# Designing a nanobody against RNA polymerase subunit sigma-24

The target is bacterial RNA polymerase subunit sigma-24: MNFTDNIPDDVSVINNTLRGNINSFEILIDRYQDHVSRIVRNHVPRDEAPEVAHDTFVRAYQSLGGFKGTGPFKHWLAKIAIRCCHDFWRGYYQNRENLAGPLPDECRDWVDHCLSDQSAEQEAARVEARDLLQWALGQLSASERTVLTLTHLNEYSAAEAAELLDWSVIRIKVQAHRARKKLRKILAEILPQGIA

The starting nanobody, numbered sequentially along its chain: QVQLQESGGGLVQAGGSLRLSCAVSGSGVAVFFTDWYRQAPGKQRELVASLMGSRPSDYADSVKGRFTITRDNAKNTVYLQMNSLKPEDTAVYYCHALALSPQPIQPRYHYWGQGTQVTVSS

Predicted starting complex, target first:
């Protein structure tokens, strides 16, 4: 590719890939890895996120012939990422011994500190607050976590989330509300004040 | 068929630097995902750095700011630049690649190198 503004659109890259130029698929990986990573990091534990992101692109490649071009590739890819996150949590819940256990004692004081929003300069405190949030998200159902992640962490509108999940807008709003209430209840069990 | 050959390991004093190389050879598949893992004695193997496509995608928190993963397409080689080394970085370092077939219905292929020892003395 030369230095001019000859940046191929998604459809032409997809068609080249399907014709056997598999190296063209790297263009889609480079173009969309930040998008996929945002979805995955907000949906699964940090230590699992790289593998789920890899799986997303592998599944996208394997399913590429099924992309009809009726909507943006970015949204089609997001559906695959969400399914990969669902599959991760479905396997996790089938192994009931791997359900998130009690919050470790060393995290409780740290969570209070991070949620008070006074620890901007403490990098370790931010990392542990993120881990606690991931643990709490792990207590939600796959549907609850997905809708909350889409609408509040990935900043999709209710209409966009409805399209991605093939749900009604009303169902998105109801499930997001329920997911937020459940998450607040889970976090309240480990915090000294009712944070909301 | 992909083969991975690591090199560049060795003994270094704390605070020093090493650059690991992973030479990727073979044909018939495309390698889009290359990672470095490490395994310390008595510990589970852990991800150190990931390269997704042509760009770095992740680093372990313990190595952020000290390690850099890069790719040289001309040499078909992936590097791990390790700076400010600490004794806890002592491990066998493994290159891993996930390759895809030109035919989309084929399974993905995982390839591992033999490992290279990195030892950081205090």
């Amino acid at each position: 590719m030369n230095f001019t503004d000859n940046i191929p659109d998604d459809v032409s890259v997809i068609n080249n890939t399907l014709r056997g130029n598999i190296n063209s698929f790297e263009i889609l990986i480079d173009r969309y890895q930040d998008h996929v990573s945002r979805i995955v990091r907000n949906h699964v534990p940090r230590d699992e996120a790289p593998e789920v992101a890899h799986d997303t692109f592998v599944r996208a490649y394997q399913s590429l012939g099924g992309f009809k071009g009726t909507g943006p590739f970015k949204h089609w890819l997001a559906k695959i990422a969400i399914r990969c996150c669902h599959d991760f949590w479905r396997g996790y819940y089938q192994n009931r011994e791997n359900l998130a256990g009690p919050l470790p004692d060393e995290c409780r004081d740290w969570v209070d500190h991070c949620l008070s929003d006074q620890s901007a300069e403490q990098e370790a405190a931010r990392v542990e607050a993120r881990d606690l949030l991931q643990w709490a998200l792990g207590q939600l159902s796959a549907s609850e976590r997905t809708v909350l992640t889409l609408t509040h962490l990935n900043e999709y509108s209710a209409a966009e989330a409805a399209e991605l999940l093939d749900w009604s807008v009303i169902r998105i709003k109801v499930q997001a509300h329920r997911a937020r209430k459940k998450l607040r209840k889970i976090l309240a069990e480990i915090l000294p004040q009712g944070i909301a | 068929q992909v083969q991975l050959q690591e090199s560049g390991g060795g003994l270094v004093q704390a605070g020093g630097s090493l650059r690991l190389s992973c030479a990727v050879s073979g044909s018939g598949v495309a390698v889009f995902f290359t990672d470095w893992y490490r395994q310390a004695p008595g510990k589970q193997r852990e991800l150190v750095a990931s390269l997704m496509g042509s760009r770095p995608s992740d680093y372990a928190d313990s190595v952020k700011g000290r390690f850099t993963i890069t790719r040289d397409n001309a040499k078909n080689t992936v590097y791990l630049q390790m700076n400010s080394l600490k004794p806890e970085d002592t491990a066998v370092y493994y290159c891993h690649a996930l390759a895809l077939s030109p035919q989309p219905i084929q399974p993905r292929y995982h390839y591992w190198g033999q490992g290279t020892q990195v030892t950081v003395s205090s």

All structures and binding outcomes here are computed predictions, untested by experiment.

## 1. What does M52F/S57T do?

Result: The variant scores far below the start, with no reliable pose. In the nanobody's CDR2, Met52 lay against target Ile29, Gln33, Ala53 and Phe57, while Ser57 only grazed Gln33. A rigid ring may not fit where flexible methionine does, though neither mutation is tested alone.

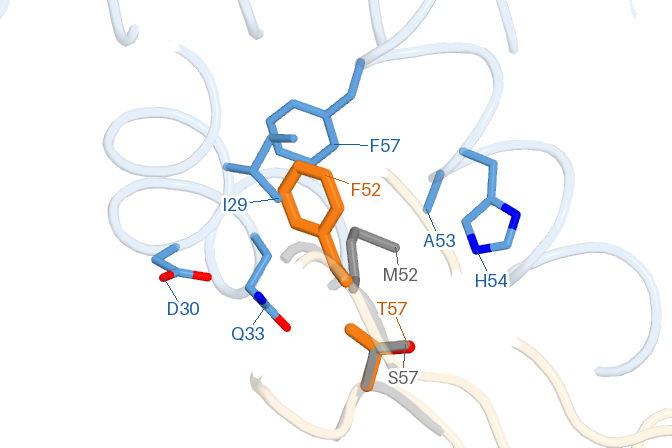
M52F/S57T overlaid on the earlier pose near Ile29, Gln33 and Phe57, with old side chains gray, new ones orange and target residues blue. In every panel, a dashed line is a polar contact in that particular model; the description keeps to bonds found in a majority of the models.

## 2. How does R55F fare?

Result: Predicted affinity is far lower, and no dependable pose emerges. Arg55 in CDR2 formed a salt bridge with target Asp34 and a hydrogen bond to the backbone of Asp30. Phenylalanine's side chain can do neither, which probably explains the loss.

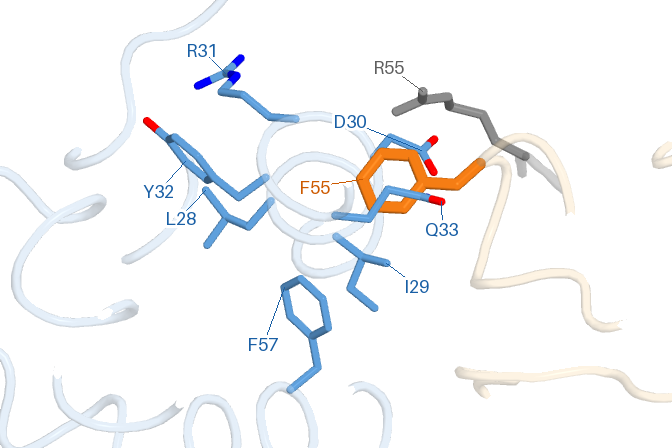
R55F overlaid on the earlier pose near target Asp30 and Gln33.

## 3. What about F32L/P104S?

Result: The pair is predicted to be very damaging, leaving the pose uncertain. Phe32 in CDR1 covered target Ile22, Asn23, Phe25, Glu26 and Ile29, whereas Pro104 in CDR3 had no stable contact. Losing the broad ring is the likelier cause.

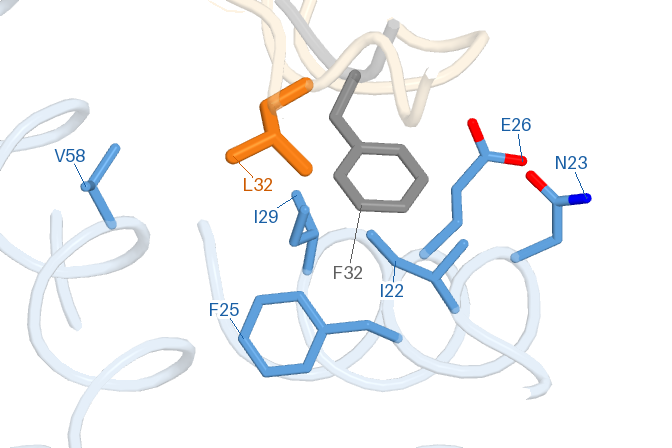
F32L overlaid on the earlier pose near target Ile22, Phe25 and Ile29.

## 4. What happens with L98V?

Result: This mutation is expected to help, and it is carried forward. Leu98 in CDR3 only brushed target His54 and Val58, but the shorter valine settles against His54, perhaps letting its neighbors fit better. The binder's Tyr109 gains contact with target Val58, and Phe32 trades target Asn23 and Glu26 for Tyr61.

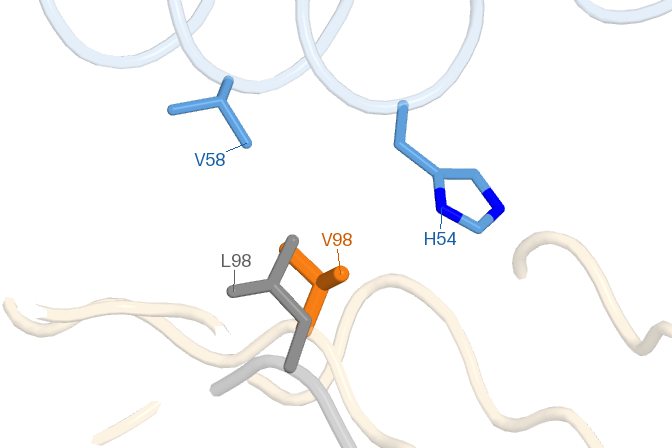
L98V beside target His54 and Val58.

## 5. Does G53S/H96N/L100V change the prediction?

Result: It scores far below the best design so far. Ser53 in CDR2 adds contact with target Ile29 and a hydrogen bond to Asp30. In CDR3, however, Asn96 loses a faint touch on target His54, and Val100 keeps Tyr61 without reaching Val58 as leucine did. The new hydrogen bond apparently cannot offset lost packing or possible crowding at position 53.

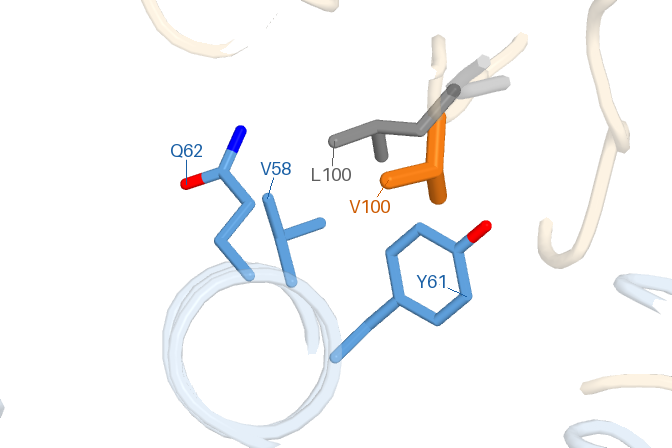
L100V beside target Val58, Tyr61 and Gln62.

## 6. What does F33P/G53M do?

Result: The variant is predicted to bind far worse and has no convincing pose. Phe33 in CDR1 rested on target Ile29, His54 and Phe57, and Gly53 lay close to Glu26, Ile29 and Asp30. Proline removes a ring and constrains the backbone, while methionine adds bulk. Either could be responsible.

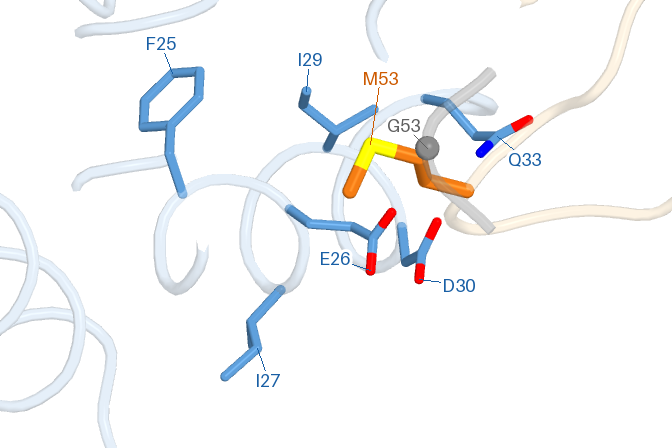
G53M overlaid on the earlier pose near target Glu26, Ile29 and Asp30.

## 7. How does Q103E/I105P/Q106Y fare?

Result: Predicted affinity is higher, making this the best design so far. None of these CDR3 positions had a lasting contact before. Now Tyr106 lies against target Tyr61 and Gln62 and hydrogen-bonds to Gln62 through its backbone, Pro105 grazes Gln62, and Glu103 stays free. The added aromatic surface plausibly helps, but the three mutations share the credit.

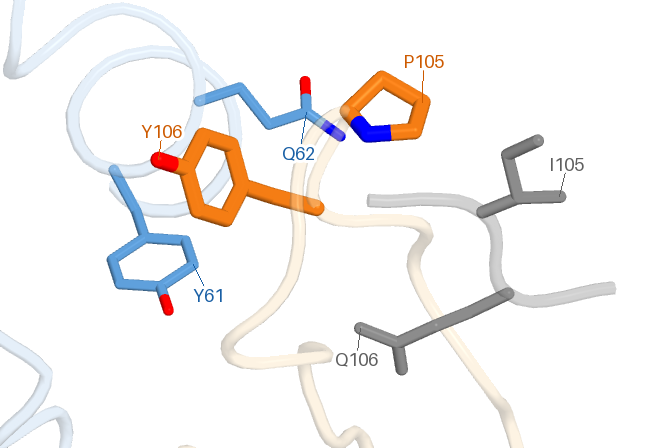
Q106Y and I105P near target Tyr61 and Gln62, with the old binder overlaid on the new pose.

## 8. What about F32Y/F33S/R55M?

Result: Together they are expected to hurt badly, and no trustworthy pose is found. Tyr32 brings a hydroxyl to a ring that lay on target Phe25, Ile29 and Tyr61. Ser33 removes the ring that covered target His54, Phe57 and Val58, and Met55 lacks the charge that paired with Asp34. Their effects cannot be separated.

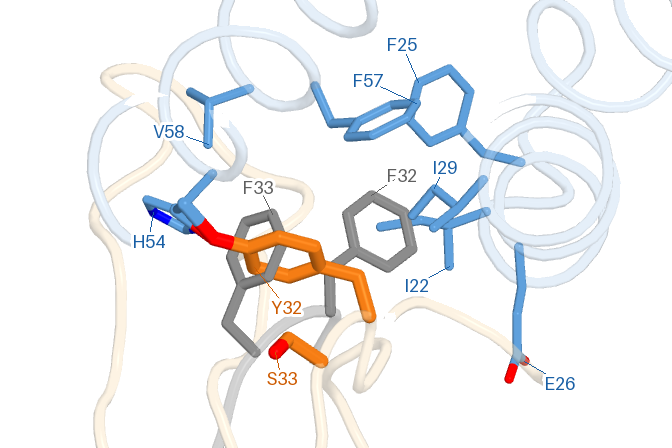
F32Y/F33S near target Phe25, Ile29, His54 and Phe57.

## 9. What happens with P107G?

Result: The variant scores below the best design so far. Neither residue holds a contact at this CDR3 position, yet the binder's Phe32 swaps target Tyr61 for Glu26, and Phe33 loses target Val58. Proline may act indirectly here by stiffening the loop.

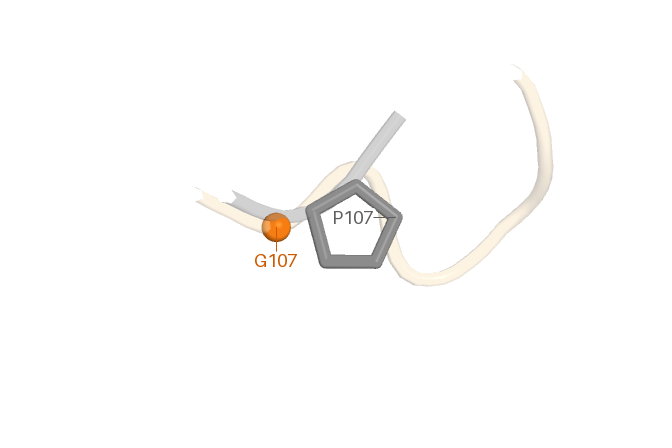
P107G, with no target residue close enough to be drawn.

## 10. Does V29F change the prediction?

Result: The mutation is predicted to be tolerated, with about the same outcome, and is not kept. Both side chains at this CDR1 position only skim target Ile22, so the ring seems to add little. The binder's Ser101 and Pro102 lose contact with target Tyr61 and Ile22, respectively, at no evident net cost.

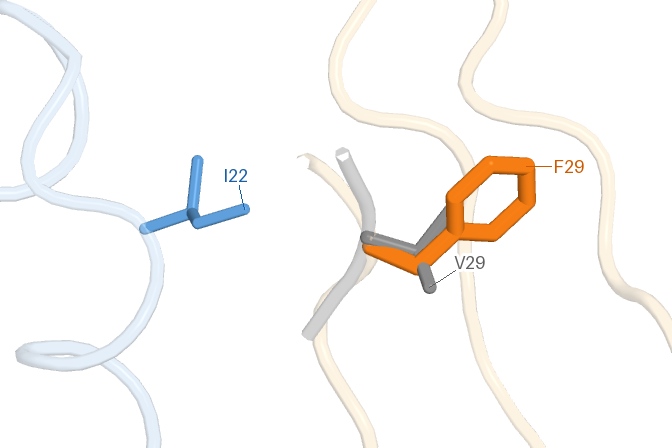
V29F beside target Ile22.

## 11. What does M52L do?

Result: Predicted affinity is lower. Like methionine, Leu52 touches target Ile29, Gln33, His54 and Phe57 and keeps the backbone hydrogen bond to Gln33, so the contacts don't explain the drop. An unbranched chain may simply fit this spot better.

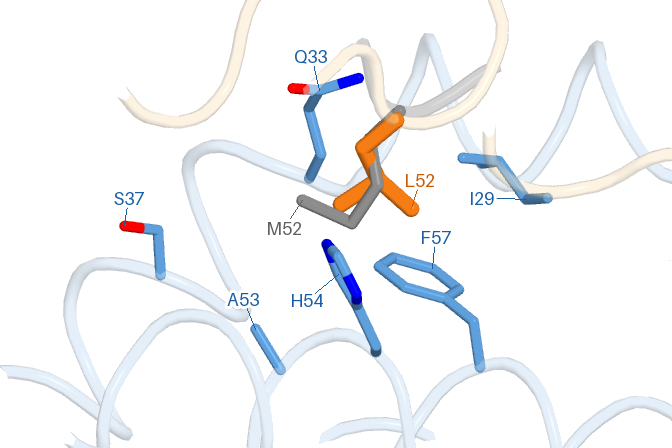
M52L among target Ile29, Gln33, His54 and Phe57.

## 12. How does T34M/R108S fare?

Result: The pair is predicted to be advantageous and joins the best design so far. Position 34 in CDR1 has no steady contact before or after. Ser108 in CDR3 still touches target Val58 but gives up arginine's salt bridge with Asp55. Elsewhere, the binder's Phe32 gains target Ile22 and Glu26 while losing Tyr61, and framework Leu47 meets target Pro50. Better seating may outweigh the lost charge pair, though neither mutation is isolated.

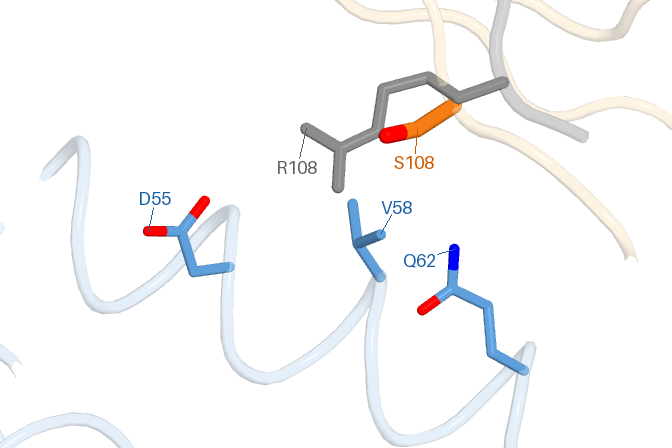
R108S beside target Asp55, Val58 and Gln62.

## 13. What about F32Q/S54H/Y59W?

Result: This variant scores far below the best design so far and lacks a reliable pose. Polar Gln32 replaces the ring covering target Ile22, Phe25 and Ile29. In CDR2, His54 displaces a small serine that hydrogen-bonded to target Asp30, and Trp59 enlarges a residue whose backbone bonded to target Arg46. Any of these could disrupt the fit.

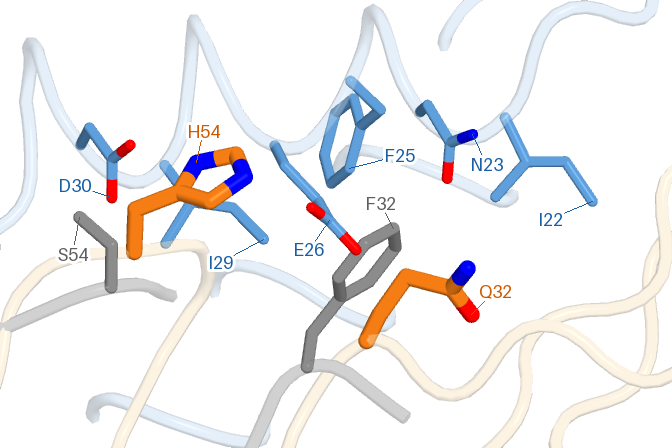
F32Q/S54H near target Ile22, Phe25, Ile29 and Asp30.

## 14. What happens with R55N/S101M/Y106M?

Result: Predicted affinity falls steeply, and the pose is unresolved. Asn55 is too short and uncharged to replace the salt bridge with target Asp34. Ser101 and Tyr106 had held CDR3 against target Tyr61 and Gln62. Two parts of the interface may be weakened at once.

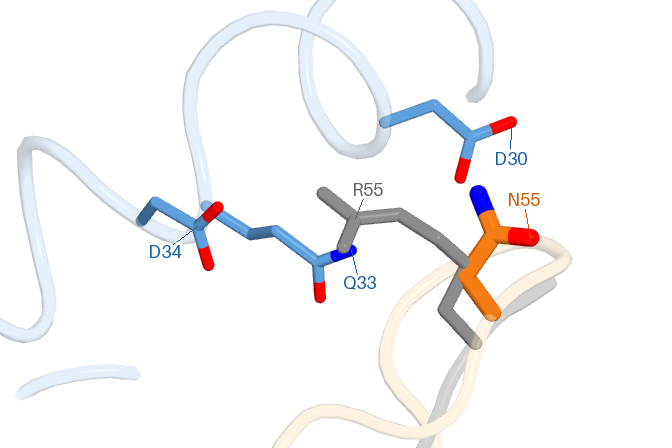
R55N near target Asp30, Gln33 and Asp34.

## 15. What does Y106Q/P107G do?

Result: The variant is predicted to bind worse. Gln106 only brushes target Tyr61 and Gln62, losing tyrosine's packing and backbone hydrogen bond, while position 107 still grazes Gln62. Both the missing ring and a looser loop could contribute.

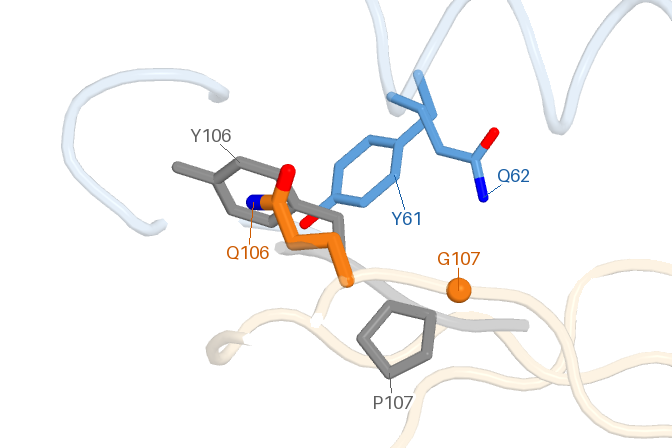
Y106Q/P107G beside target Tyr61 and Gln62.

## 16. How does P104N/S108R fare?

Result: These mutations are expected to hurt substantially. Position 104 remains out of contact. The restored Arg108 fails to recover its salt bridge with target Asp55 and loses Val58, and the binder's Asp58 and Tyr59 both release target Arg46. Earlier designs accommodated Arg108, so its new context or the loss of Pro104 may be at fault.

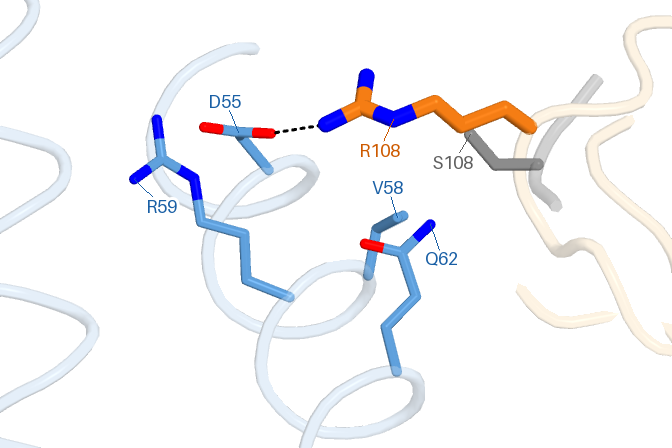
S108R near target Asp55, Val58, Arg59 and Gln62.

## 17. What about P104R/Y106Q/P107G?

Result: It scores about level with the best design so far and is not kept. Gln106 touches target Gln62 and hydrogen-bonds to its backbone. The binder's Pro105 now engages target Tyr61 and Gln62, and Leu100 reaches target Phe25, while Ser101 and Ser108 lose contacts. Only P104R separates this from variant 15, so Arg104, which has no stable contact itself, seems to compensate by rearranging the loop.

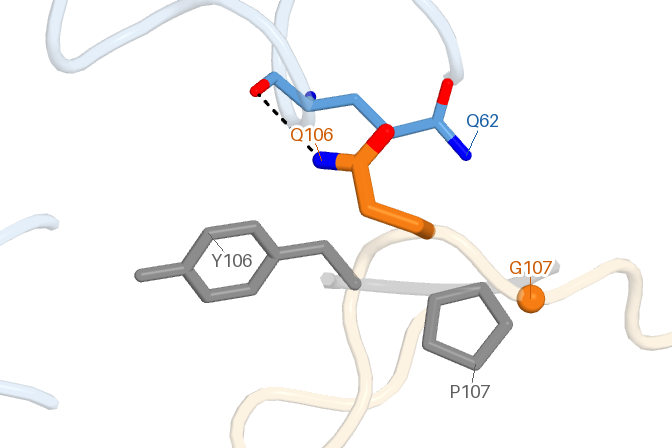
Y106Q/P107G near target Gln62, with the old binder overlaid on the new pose.

## 18. What happens with F32A/S50K/S108G?

Result: The variant is predicted to bind far worse, and its pose shifts. Ala32 touches target Phe25 and Tyr61 but leaves Ile22, Asn23, Glu26 and Ile29. Lys50 in CDR2 touches target His54 without serine's hydrogen bond. New backbone hydrogen bonds, including Gly108 to target Gln62, apparently cannot replace what is lost.

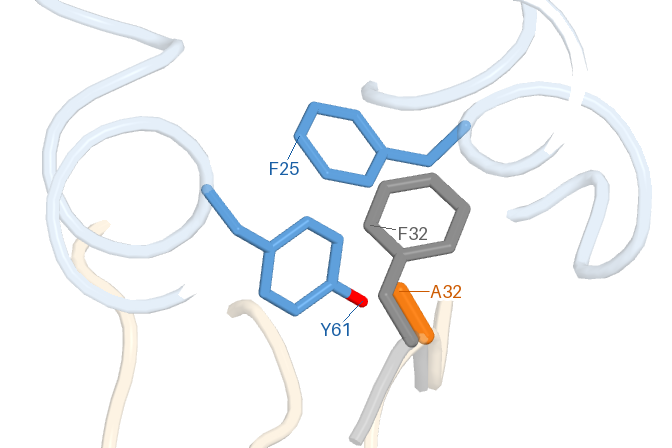
F32A near target Phe25 and Tyr61, with the old binder overlaid on the new pose.

## What this target wants from a binder

The overall best is variant 12, which carries T34M/L98V/Q103E/I105P/Q106Y/R108S and is predicted to bind far better than the start, with a confident interface.

Its sequence: QVQLQESGGGLVQAGGSLRLSCAVSGSGVAVFFMDWYRQAPGKQRELVASLMGSRPSDYADSVKGRFTITRDNAKNTVYLQMNSLKPEDTAVYYCHAVALSPEPPYPSYHYWGQGTQVTVSS

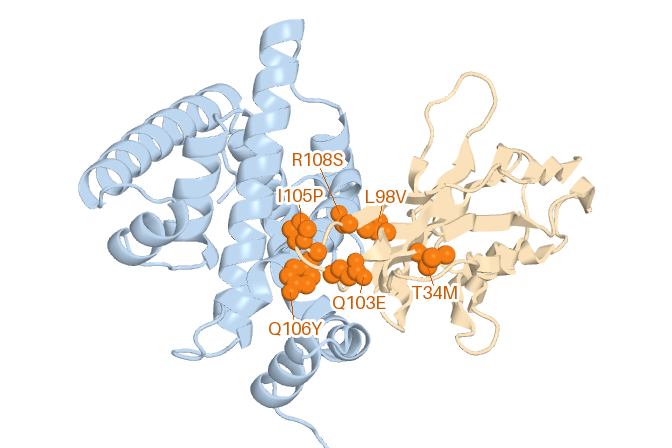
The final complex, with the target pale blue, the binder pale orange and side chains that differ from the start as orange spheres.

The predictions favor hydrophobic cover for the target's helices. The binder's Phe32 lies over target Ile22, Phe25 and Ile29, while Phe33 and flexible Met52 cover target His54 and Phe57. Every variant replacing one of these three scores lower, although only Met52 is changed alone.

The favored polar partners are Arg55 for target Asp34 and small Ser54 for target Asp30, with Arg55 the only one tested alone. The model also pairs the binder's Asp58 and Asp61 with target Arg46, and Arg71 with target Glu26.

In CDR3, the predictions favor compact Val98 and enough side-chain reach, as with Leu100 and Tyr106, to cover target Val58, Tyr61 and Gln62. Pro107 appears useful for loop shape, though another loop sequence matches the predicted result without it or Tyr106.

They argue against removing the CDR1 rings, placing a branched or aromatic residue at 52, or stripping Arg55 of its charge. They also caution against chasing polar bonds at the expense of fit: variants that add hydrogen bonds can score far lower, and the best design gives up a salt bridge.